The binder covers a mostly helical patch on a toxin from the Bacteroidota/Chlorobiota group. Lysine and arginine side chains crowd one end of this surface, which continues through small polar residues to a valine, a phenylalanine and neighbouring loops. The binder is a 77-residue minibinder with three helices. All structures here are computed rather than measured, as is every verdict on whether a mutation helps, harms or leaves binding unchanged.

Target sequence: MNNATKQKVKAFLKRLKSKATVFQIIYLDNRSKNAETLGKLDITPNERDQIIQSLAVQDYYRGPKHEAFHGGDSEMWEFGKHVNEEEVYIKVTLGQLSRPVICISFHIAERPIIYPFK

Starting binder sequence: SLKAKIKQAIKILKEPPESKEELVLVLQAGIVVVLKKHGIKDEEERKKVAIAFEKIAEKLSVEELEKIKDEILKELE

The two are predicted to dock like this:
Amino acid sequence: MNNATKQKVKAFLKRLKSKATVFQIIYLDNRSKNAETLGKLDITPNERDQIIQSLAVQDYYRGPKHEAFHGGDSEMWEFGKHVNEEEVYIKVTLGQLSRPVICISFHIAERPIIYPFK
Amino acid sequence: SLKAKIKQAIKILKEPPESKEELVLVLQAGIVVVLKKHGIKDEEERKKVAIAFEKIAEKLSVEELEKIKDEILKELE
């Protein structure tokens, strides 16, 4: 179910890219899952960072969704992107002011992703 | 590349912000790109400058922040 307009997705991505320019991106998947996903996609951690920072409106799946995370309700945004012929599910939140962007999920999609603005 | 990051920062800075919070965030990004352009290589030092700016910006009006934006754009262009 889609919760955002194209304009709201564009605004989110502007903030994501601006924040990532200043602060790092933290990935919450455990280390073995992170290594497994990077290996399956044949990408480096730096390439993963670039994929997140390259997200576009057409990559949007759904959100924002309020989830209790990191000291309160957080707005979670969901995206999909094809990386080396794999469909990758991406869940991100901006996190707190002056703190890193948080990537909750970065893994091969377990269900089809719907791209309402593609 | 630094050239691509400068171009992105200029594009973002020229868009009207939706709020003071967004304006501060895009200014932080612009400042970091200016620091990179001037040879400040240490990521942690750039972060410290951005954090300090945010604290100062809490006390500034949108009008004052827009003047800072103009100066950042001059440095990038």
């Amino acid at each position: 179910m889609n919760n955002a307009t194209k304009q709201k997705v564009k605004a989110f991505l502007k903030r994501l890219k601006s924040k990532a320019t200043v602060f790092q991106i933290i990935y919450l998947d455990n280390r073995s899952k992170n290594a497994e996903t990077l290996g399956k996609l044949d990408i480096t951690p730096n390439e993963r960072d670039q994929i997140i920072q390259s997200l576009a409106v057409q990559d949007y799946y759904r959100g924002p969704k309020h989830e209790a995370f990191h000291g309160g309700d957080s707005e979670m945004w969901e995206f999909g992107k094809h990386v080396n012929e794999e469909e990758v599910y991406i869940k991100v939140t901006l996190g707190q002011l002056s703190r890193p962007v948080i990537c909750i999920s970065f893994h091969i999609a377990e269900r089809p992703i719907i791209y309402p603005f593609k | 590349s630094l050239k691509a990051k400068i171009k992105q920062a200029i594009k973002i800075l020229k868009e009207p912000p939706e709020s003071k919070e967004e304006l501060v965030l895009v200014l932080q990004a612009g400042i970091v790109v200016v620091l990179k352009k001037h040879g400040i290589k240490d990521e942690e030092e750039r972060k410290k400058v951005a954090i300090a700016f945010e604290k100062i910006a809490e006390k500034l009006s949108v009008e004052e922040l827009e003047k800072i934006k103009d100066e950042i754009l001059k440095e990038l262009e």

Mutations are always in the binder. Each step is made on, and compared with, the parent sequence, meaning the best design up to that point.

Step 1, I12M/L25T/I51K, is predicted to bind far more weakly. In the parent sequence, Ile12 in helix 1 rests against target Lys14, Leu25 in helix 2 against target Arg15, Ser18 and Lys19, and Ile51 in helix 3 against target Phe23. The variant cannot be placed reliably on the target. Shortening one hydrophobic contact and charging another may both cost something, but the effects cannot be separated.

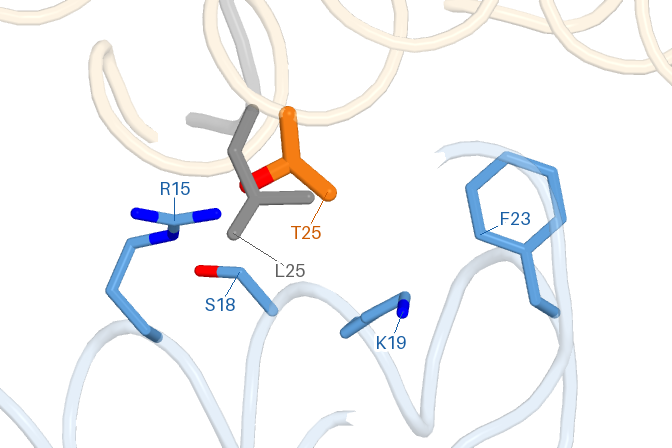
L25T beside target Arg15, Ser18, Lys19 and Phe23, with the old side chain in gray, the new one in orange and target residues in blue. Dashes in these pictures mark polar contacts in a single prediction; the discussion ignores those that don't recur across predictions.

In step 2, Q8S/E21W/V26P, predicted affinity falls steeply. Binder Gln8 and Glu21 only skim the target beforehand, while Val26 lies against target Lys14. No dependable model of the new complex emerges. A proline inside helix 2 is a plausible culprit because it interrupts backbone hydrogen bonding, although it is not tested alone.

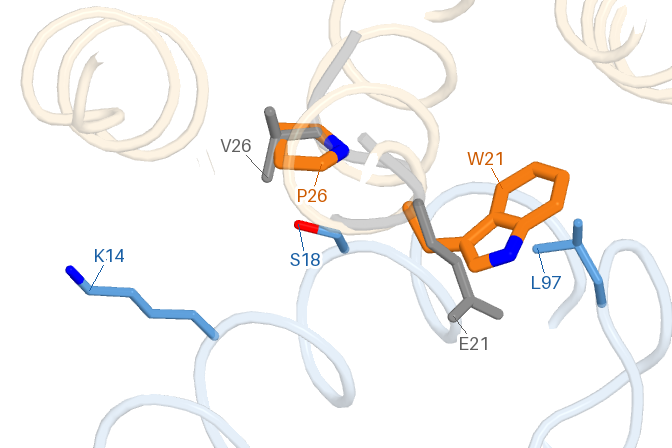
E21W and V26P with target Lys14, Ser18 and Leu97.

Step 3, E15N/L25M/I51L, comes out far behind in the prediction. It removes the charge that binder loop residue Glu15 pairs with target Lys14 and reshapes the hydrophobic side chains at positions 25 and 51. The binding geometry becomes uncertain, so no new contacts are available to show which mutation matters.

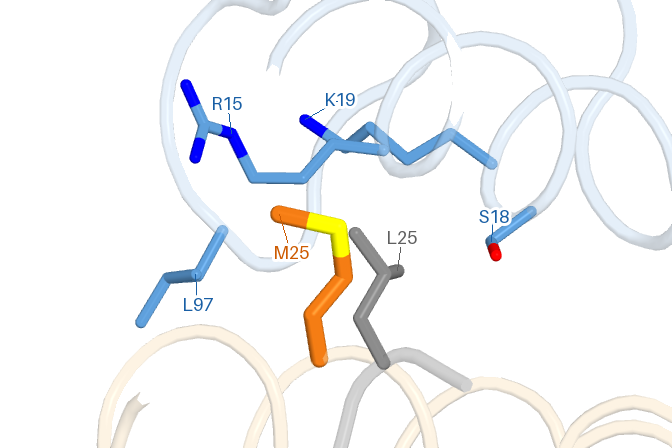
L25M with target Arg15, Ser18, Lys19 and Leu97.

With E54Q in step 4, the modelled interaction gets stronger. Glu54 in helix 3 touches target Leu97 and hydrogen-bonds to Ser98; glutamine keeps the first contact and gives up the second. Elsewhere, binder Glu43 gains a hydrogen bond and close contact with target Gln24. A neutral amide may suit this uncharged stretch of target loop better than a carboxylate, which is costly to strip of water. The variant becomes the parent sequence.

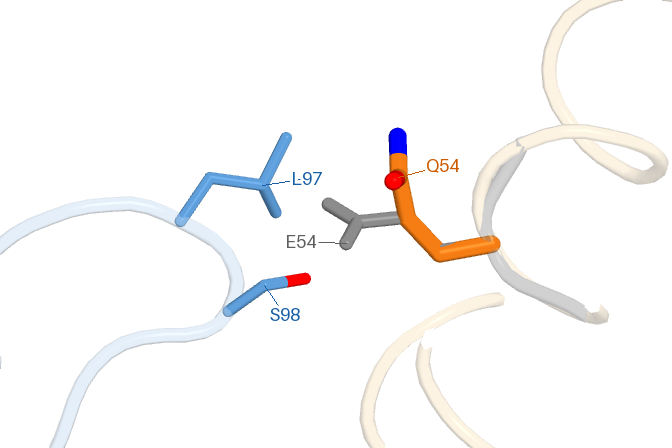
E54Q next to target Leu97 and Ser98.

Step 5, I12L/E22T/V26A, comes out ahead in the prediction. Leu12 extends the contact with target Lys14 to Lys17 and Ser18 and adds a backbone hydrogen bond to Lys14. Thr22 stays against target Lys14 and Arg15 without the former salt bridges, and Ala26 only grazes the surface. Binder Glu15 trades its salt bridge with Lys14 for a backbone hydrogen bond, while Glu18 gains contact with target Ala11 and Ile51 with target Ser98. Smaller side chains on helix 2 may allow a closer fit that outweighs the lost charge pairs. The credit belongs to the set, and all three mutations are carried forward.

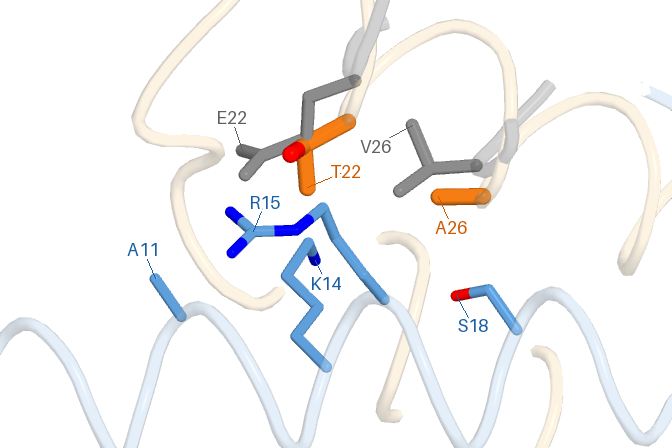
E22T and V26A with target Ala11, Lys14, Arg15 and Ser18.

The modelled interaction is much weaker in step 6, P16E/E18S/A50V, and the binder's position is unresolved. Binder Pro16 and Ala50 are marginal contacts in the parent sequence, whereas loop residue Glu18 touches target Ala11 and forms a salt bridge with Arg15. Serine cannot supply that charge, though the other two mutations may also contribute.

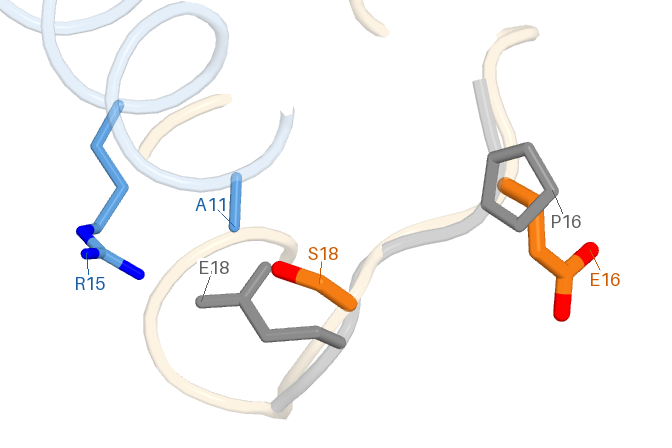
E18S and P16E with target Ala11 and Arg15.

Predicted affinity falls in step 7, A29M. Ala29 in helix 2 sits against target Ser18 and Thr21, and methionine reaches the same residues. Binder Leu12 loses target Lys17, while Leu25 and Gln54 gain contact with target Lys19 and Leu97, respectively. The longer side chain probably crowds a spot where a methyl group is enough.

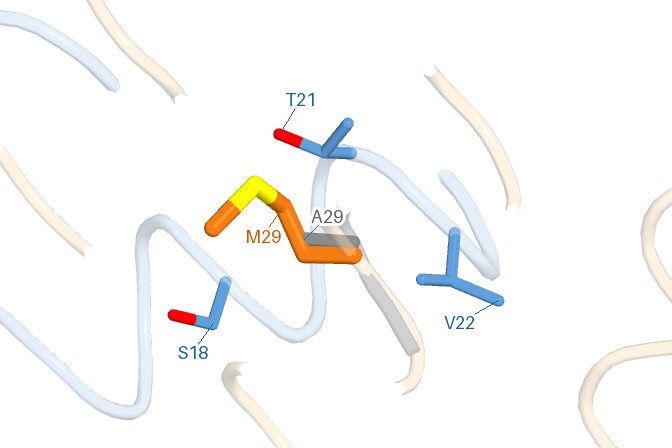
A29M facing target Ser18, Thr21 and Val22.

Step 8, A29N, is predicted to bind much more weakly and yields no trustworthy arrangement of the two chains. Asparagine is larger than alanine, polar and less favourable in a helix. Together with the methionine result, this suggests a tight space against target Ser18 and Thr21 that accepts a buried amide even less readily than nonpolar bulk.

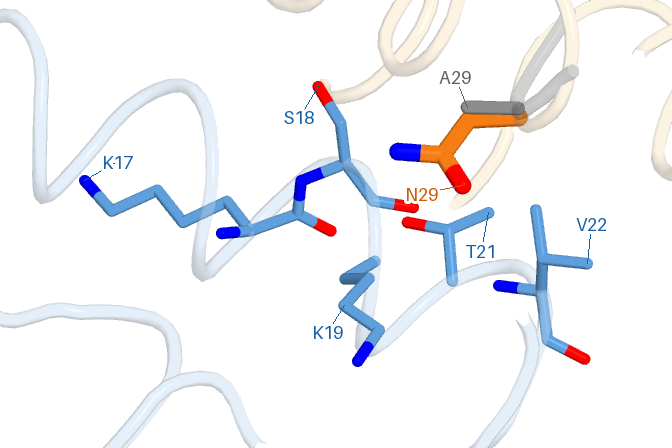
A29N, laid onto the earlier design's pose, with target Lys17, Ser18, Lys19, Thr21 and Val22.

In step 9, Q54E, predicted affinity drops sharply. Gln54 only brushes target Leu97 in the current parent sequence; glutamate makes fuller contact and recovers the hydrogen bond to Ser98, while binder Ile51 loses its contact with Ser98. The result agrees with step 4 in favouring the neutral side chain, and shows that an added hydrogen bond need not mean a better design.

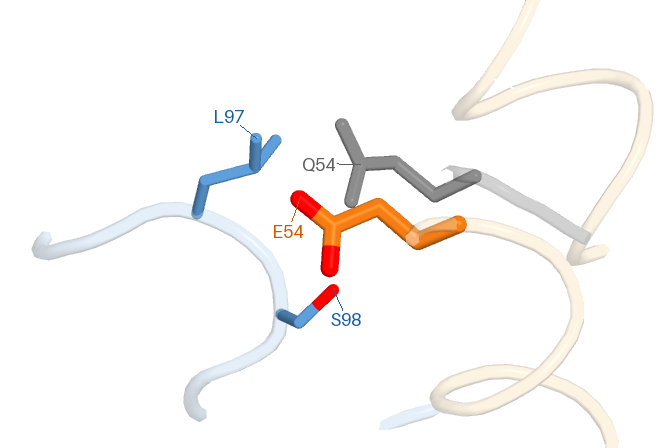
Q54E next to target Leu97 and Ser98.

Step 10, E43K, comes out behind in the prediction. Glu43 in helix 3 lies against target Gln24 and hydrogen-bonds to it, whereas lysine makes only glancing contact with Val22 and Gln24. Binder Ile51 also parts from target Ser98. A carboxylate can accept a hydrogen bond from the glutamine amide and a lysine side chain cannot, which may explain the decline.

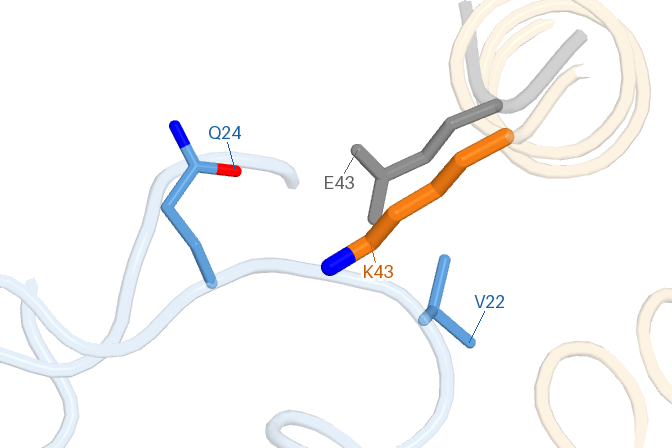
E43K near target Val22 and Gln24.

With Q28P in step 11, the modelled interaction gets much weaker. Gln28 in helix 2 is at the fringe of target Val22 and Phe23, and proline retains only a faint contact with Val22. Some contacts appear elsewhere, but binder Glu43 loses its hold on target Gln24, and Leu12 loses target Lys17. Since position 28 contributes little directly, distortion of the helix is the likelier cause.

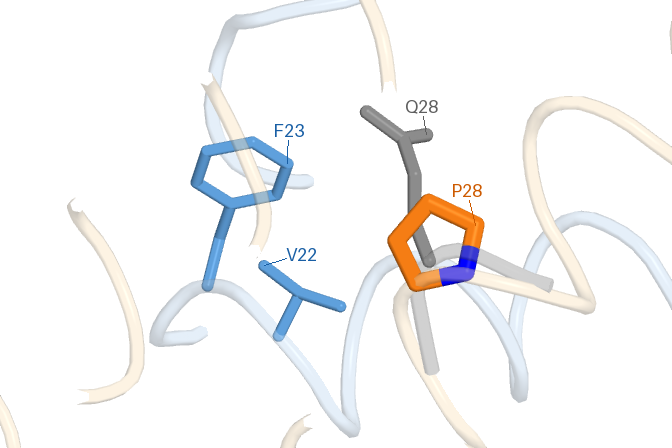
Q28P near target Val22 and Phe23.

Step 12, A26K, is predicted to bind far more weakly, with no well-defined complex. Ala26 in helix 2 lightly meets target Lys14 and Ser18. Lysine would bring both length and positive charge to an already basic patch, so crowding and repulsion are both plausible.

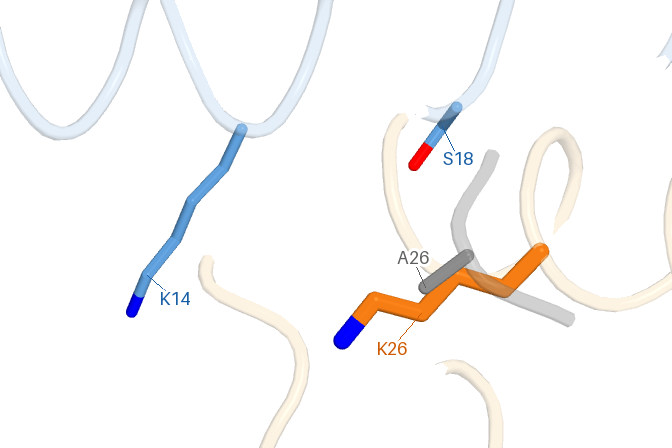
A26K facing target Lys14 and Ser18.

Predicted affinity falls a long way in step 13, E18A. The salt bridge from the binder loop to target Arg15 disappears, and contact with Ala11 becomes slight. Helix 3 also loses contacts with target Phe23, Gln24 and Ser98. This single mutation suggests that Glu18 helps to position the whole binder.

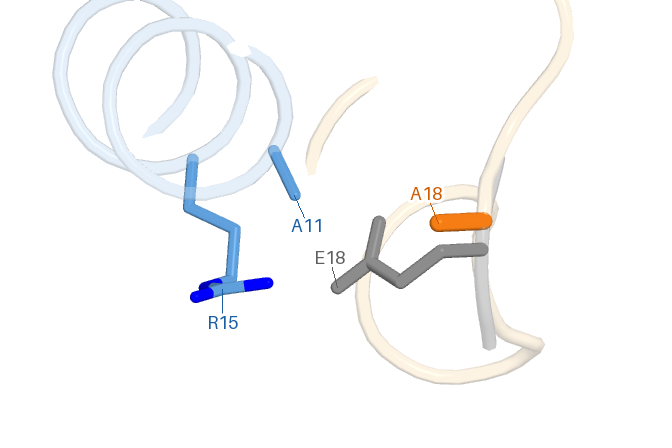
E18A with target Ala11 and Arg15.

Step 14, E15D/T22Q/I40V, ends up far behind in the prediction. Asp15 forms a salt bridge with target Lys14, but the backbone hydrogen bonds to that lysine from binder positions 12 and 15 are lost. Gln22 touches target Lys14 and Arg15 as threonine does, and position 40 has no lasting target contact in either form. The backbone bonds may be worth more than the new charge pair, but no one mutation can be blamed.

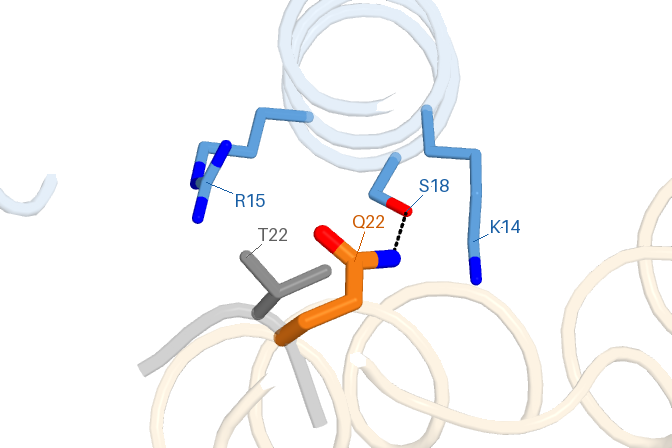
T22Q with target Lys14, Arg15 and Ser18.

The modelled interaction weakens greatly in step 15, E15D/E18L/V32A. Asp15 again pairs with target Lys14, this time keeping its backbone hydrogen bond. Leu18 still touches target Ala11 but cannot form the salt bridge with Arg15. In helix 2, shortening Val32 to alanine gives up target Thr21 and most of the contact with Val22. Either loss could matter, and the first is consistent with step 13.

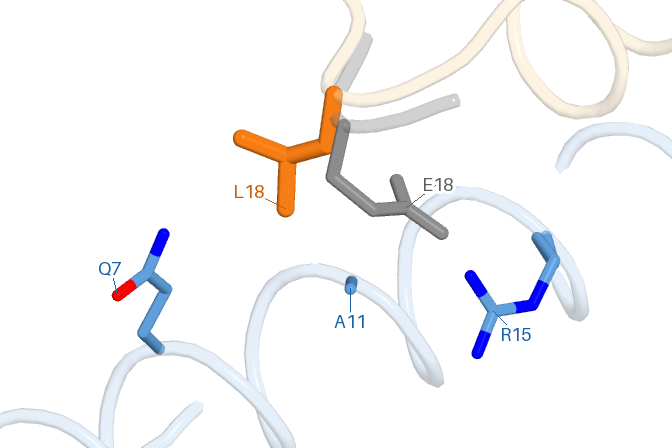
E18L with target Gln7, Ala11 and Arg15.

Step 16, P17S, is predicted to bind more tightly. Pro17 in the binder loop hardly reaches target Lys14, whereas serine hydrogen-bonds to it, with no other contacts changing. A small polar residue probably suits this position because it gives the lysine another partner while adding no bulk. The mutation joins the parent sequence.

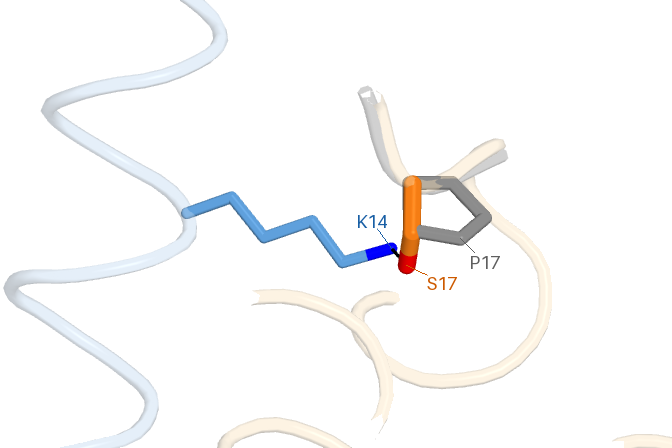
P17S beside target Lys14.

In step 17, L12D, predicted affinity falls heavily. Aspartate keeps the backbone hydrogen bond to target Lys14 but loses leucine's packing against Lys14 and Lys17. Binder Gln8 also loses a hydrogen bond to target Gln53, and a new salt bridge between binder Glu15 and target Lys10 does not compensate. Despite the nearby positive charges, position 12 appears to need a nonpolar side chain lying along the lysines' hydrocarbon stems.

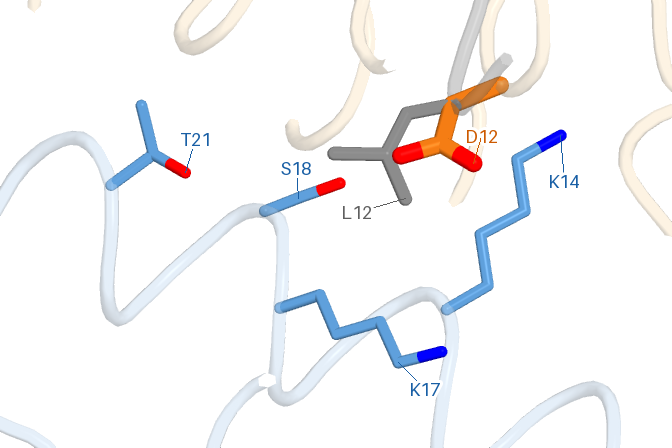
L12D with target Lys14, Lys17, Ser18 and Thr21.

Step 18, Q8F/A29P/E43D, comes out far behind in the prediction. Phe8 exchanges the hydrogen bond to target Gln53 for contact with Lys17. Pro29 adds target Val22 to its neighbours but may strain helix 2, and the shorter Asp43 scarcely reaches target Gln24. New polar contacts with target Arg15 and Ser98 do not offset the combined changes, whose individual costs are unknown.

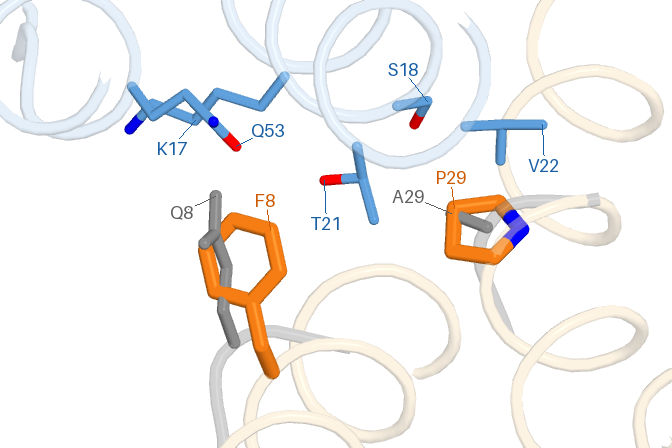
A29P and Q8F with target Lys17, Ser18, Thr21, Val22 and Gln53.

Step 19, E18D, leaves predicted affinity about the same. Aspartate preserves both the contact with target Ala11 and the salt bridge with Arg15, and binder Thr22 gains a hydrogen bond to that arginine. Set against the alanine, serine and leucine variants, this suggests that charge matters more than length at position 18. The parent sequence keeps glutamate.

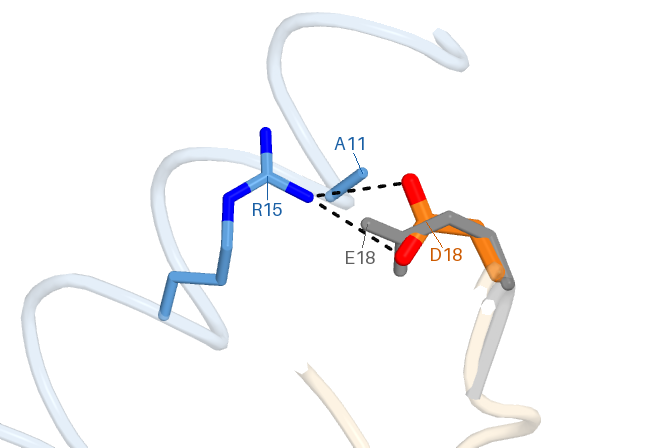
E18D with target Ala11 and Arg15.

The best design overall is the one from step 16, carrying I12L/P17S/E22T/V26A/E54Q. It is predicted to bind far more tightly than the starting binder, and its interface is modelled with confidence.

Final binder sequence: SLKAKIKQAIKLLKEPSESKETLVLALQAGIVVVLKKHGIKDEEERKKVAIAFQKIAEKLSVEELEKIKDEILKELE

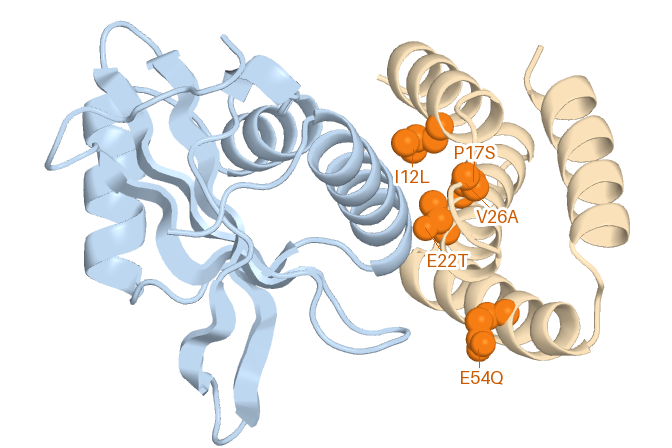
The whole final complex, with the target in pale blue, the binder in pale orange and side chains that differ from the start as orange spheres.

At the basic end of this surface, the predictions favour specific partners over negative charge in general. Target Arg15 is best met by glutamate or aspartate at binder position 18. Target Lys14 receives hydrogen bonds involving the backbone at binder positions 12, 15 and 16, and another from Ser17, while a nonpolar leucine at position 12 lies along target Lys14 and Lys17.

Along helix 2, the predictions favour a compact face, with alanine at position 29 against target Ser18 and Thr21, and Thr22 and Ala26, which are supported as a set with Leu12. Binder Leu25, Val32 and Ile51 provide hydrophobic contact along the target from Arg15 to Phe23, although none is varied alone, and Lys47 also meets target Phe23 and Gln24. On helix 3, the preferred residues are a glutamate at position 43 that reaches target Gln24 and a neutral glutamine at position 54. The predictions argue against proline within helix 2, larger side chains at position 29, lysine at positions 26 or 43, an acid at positions 12 or 54, and loss of the negative charge at position 18.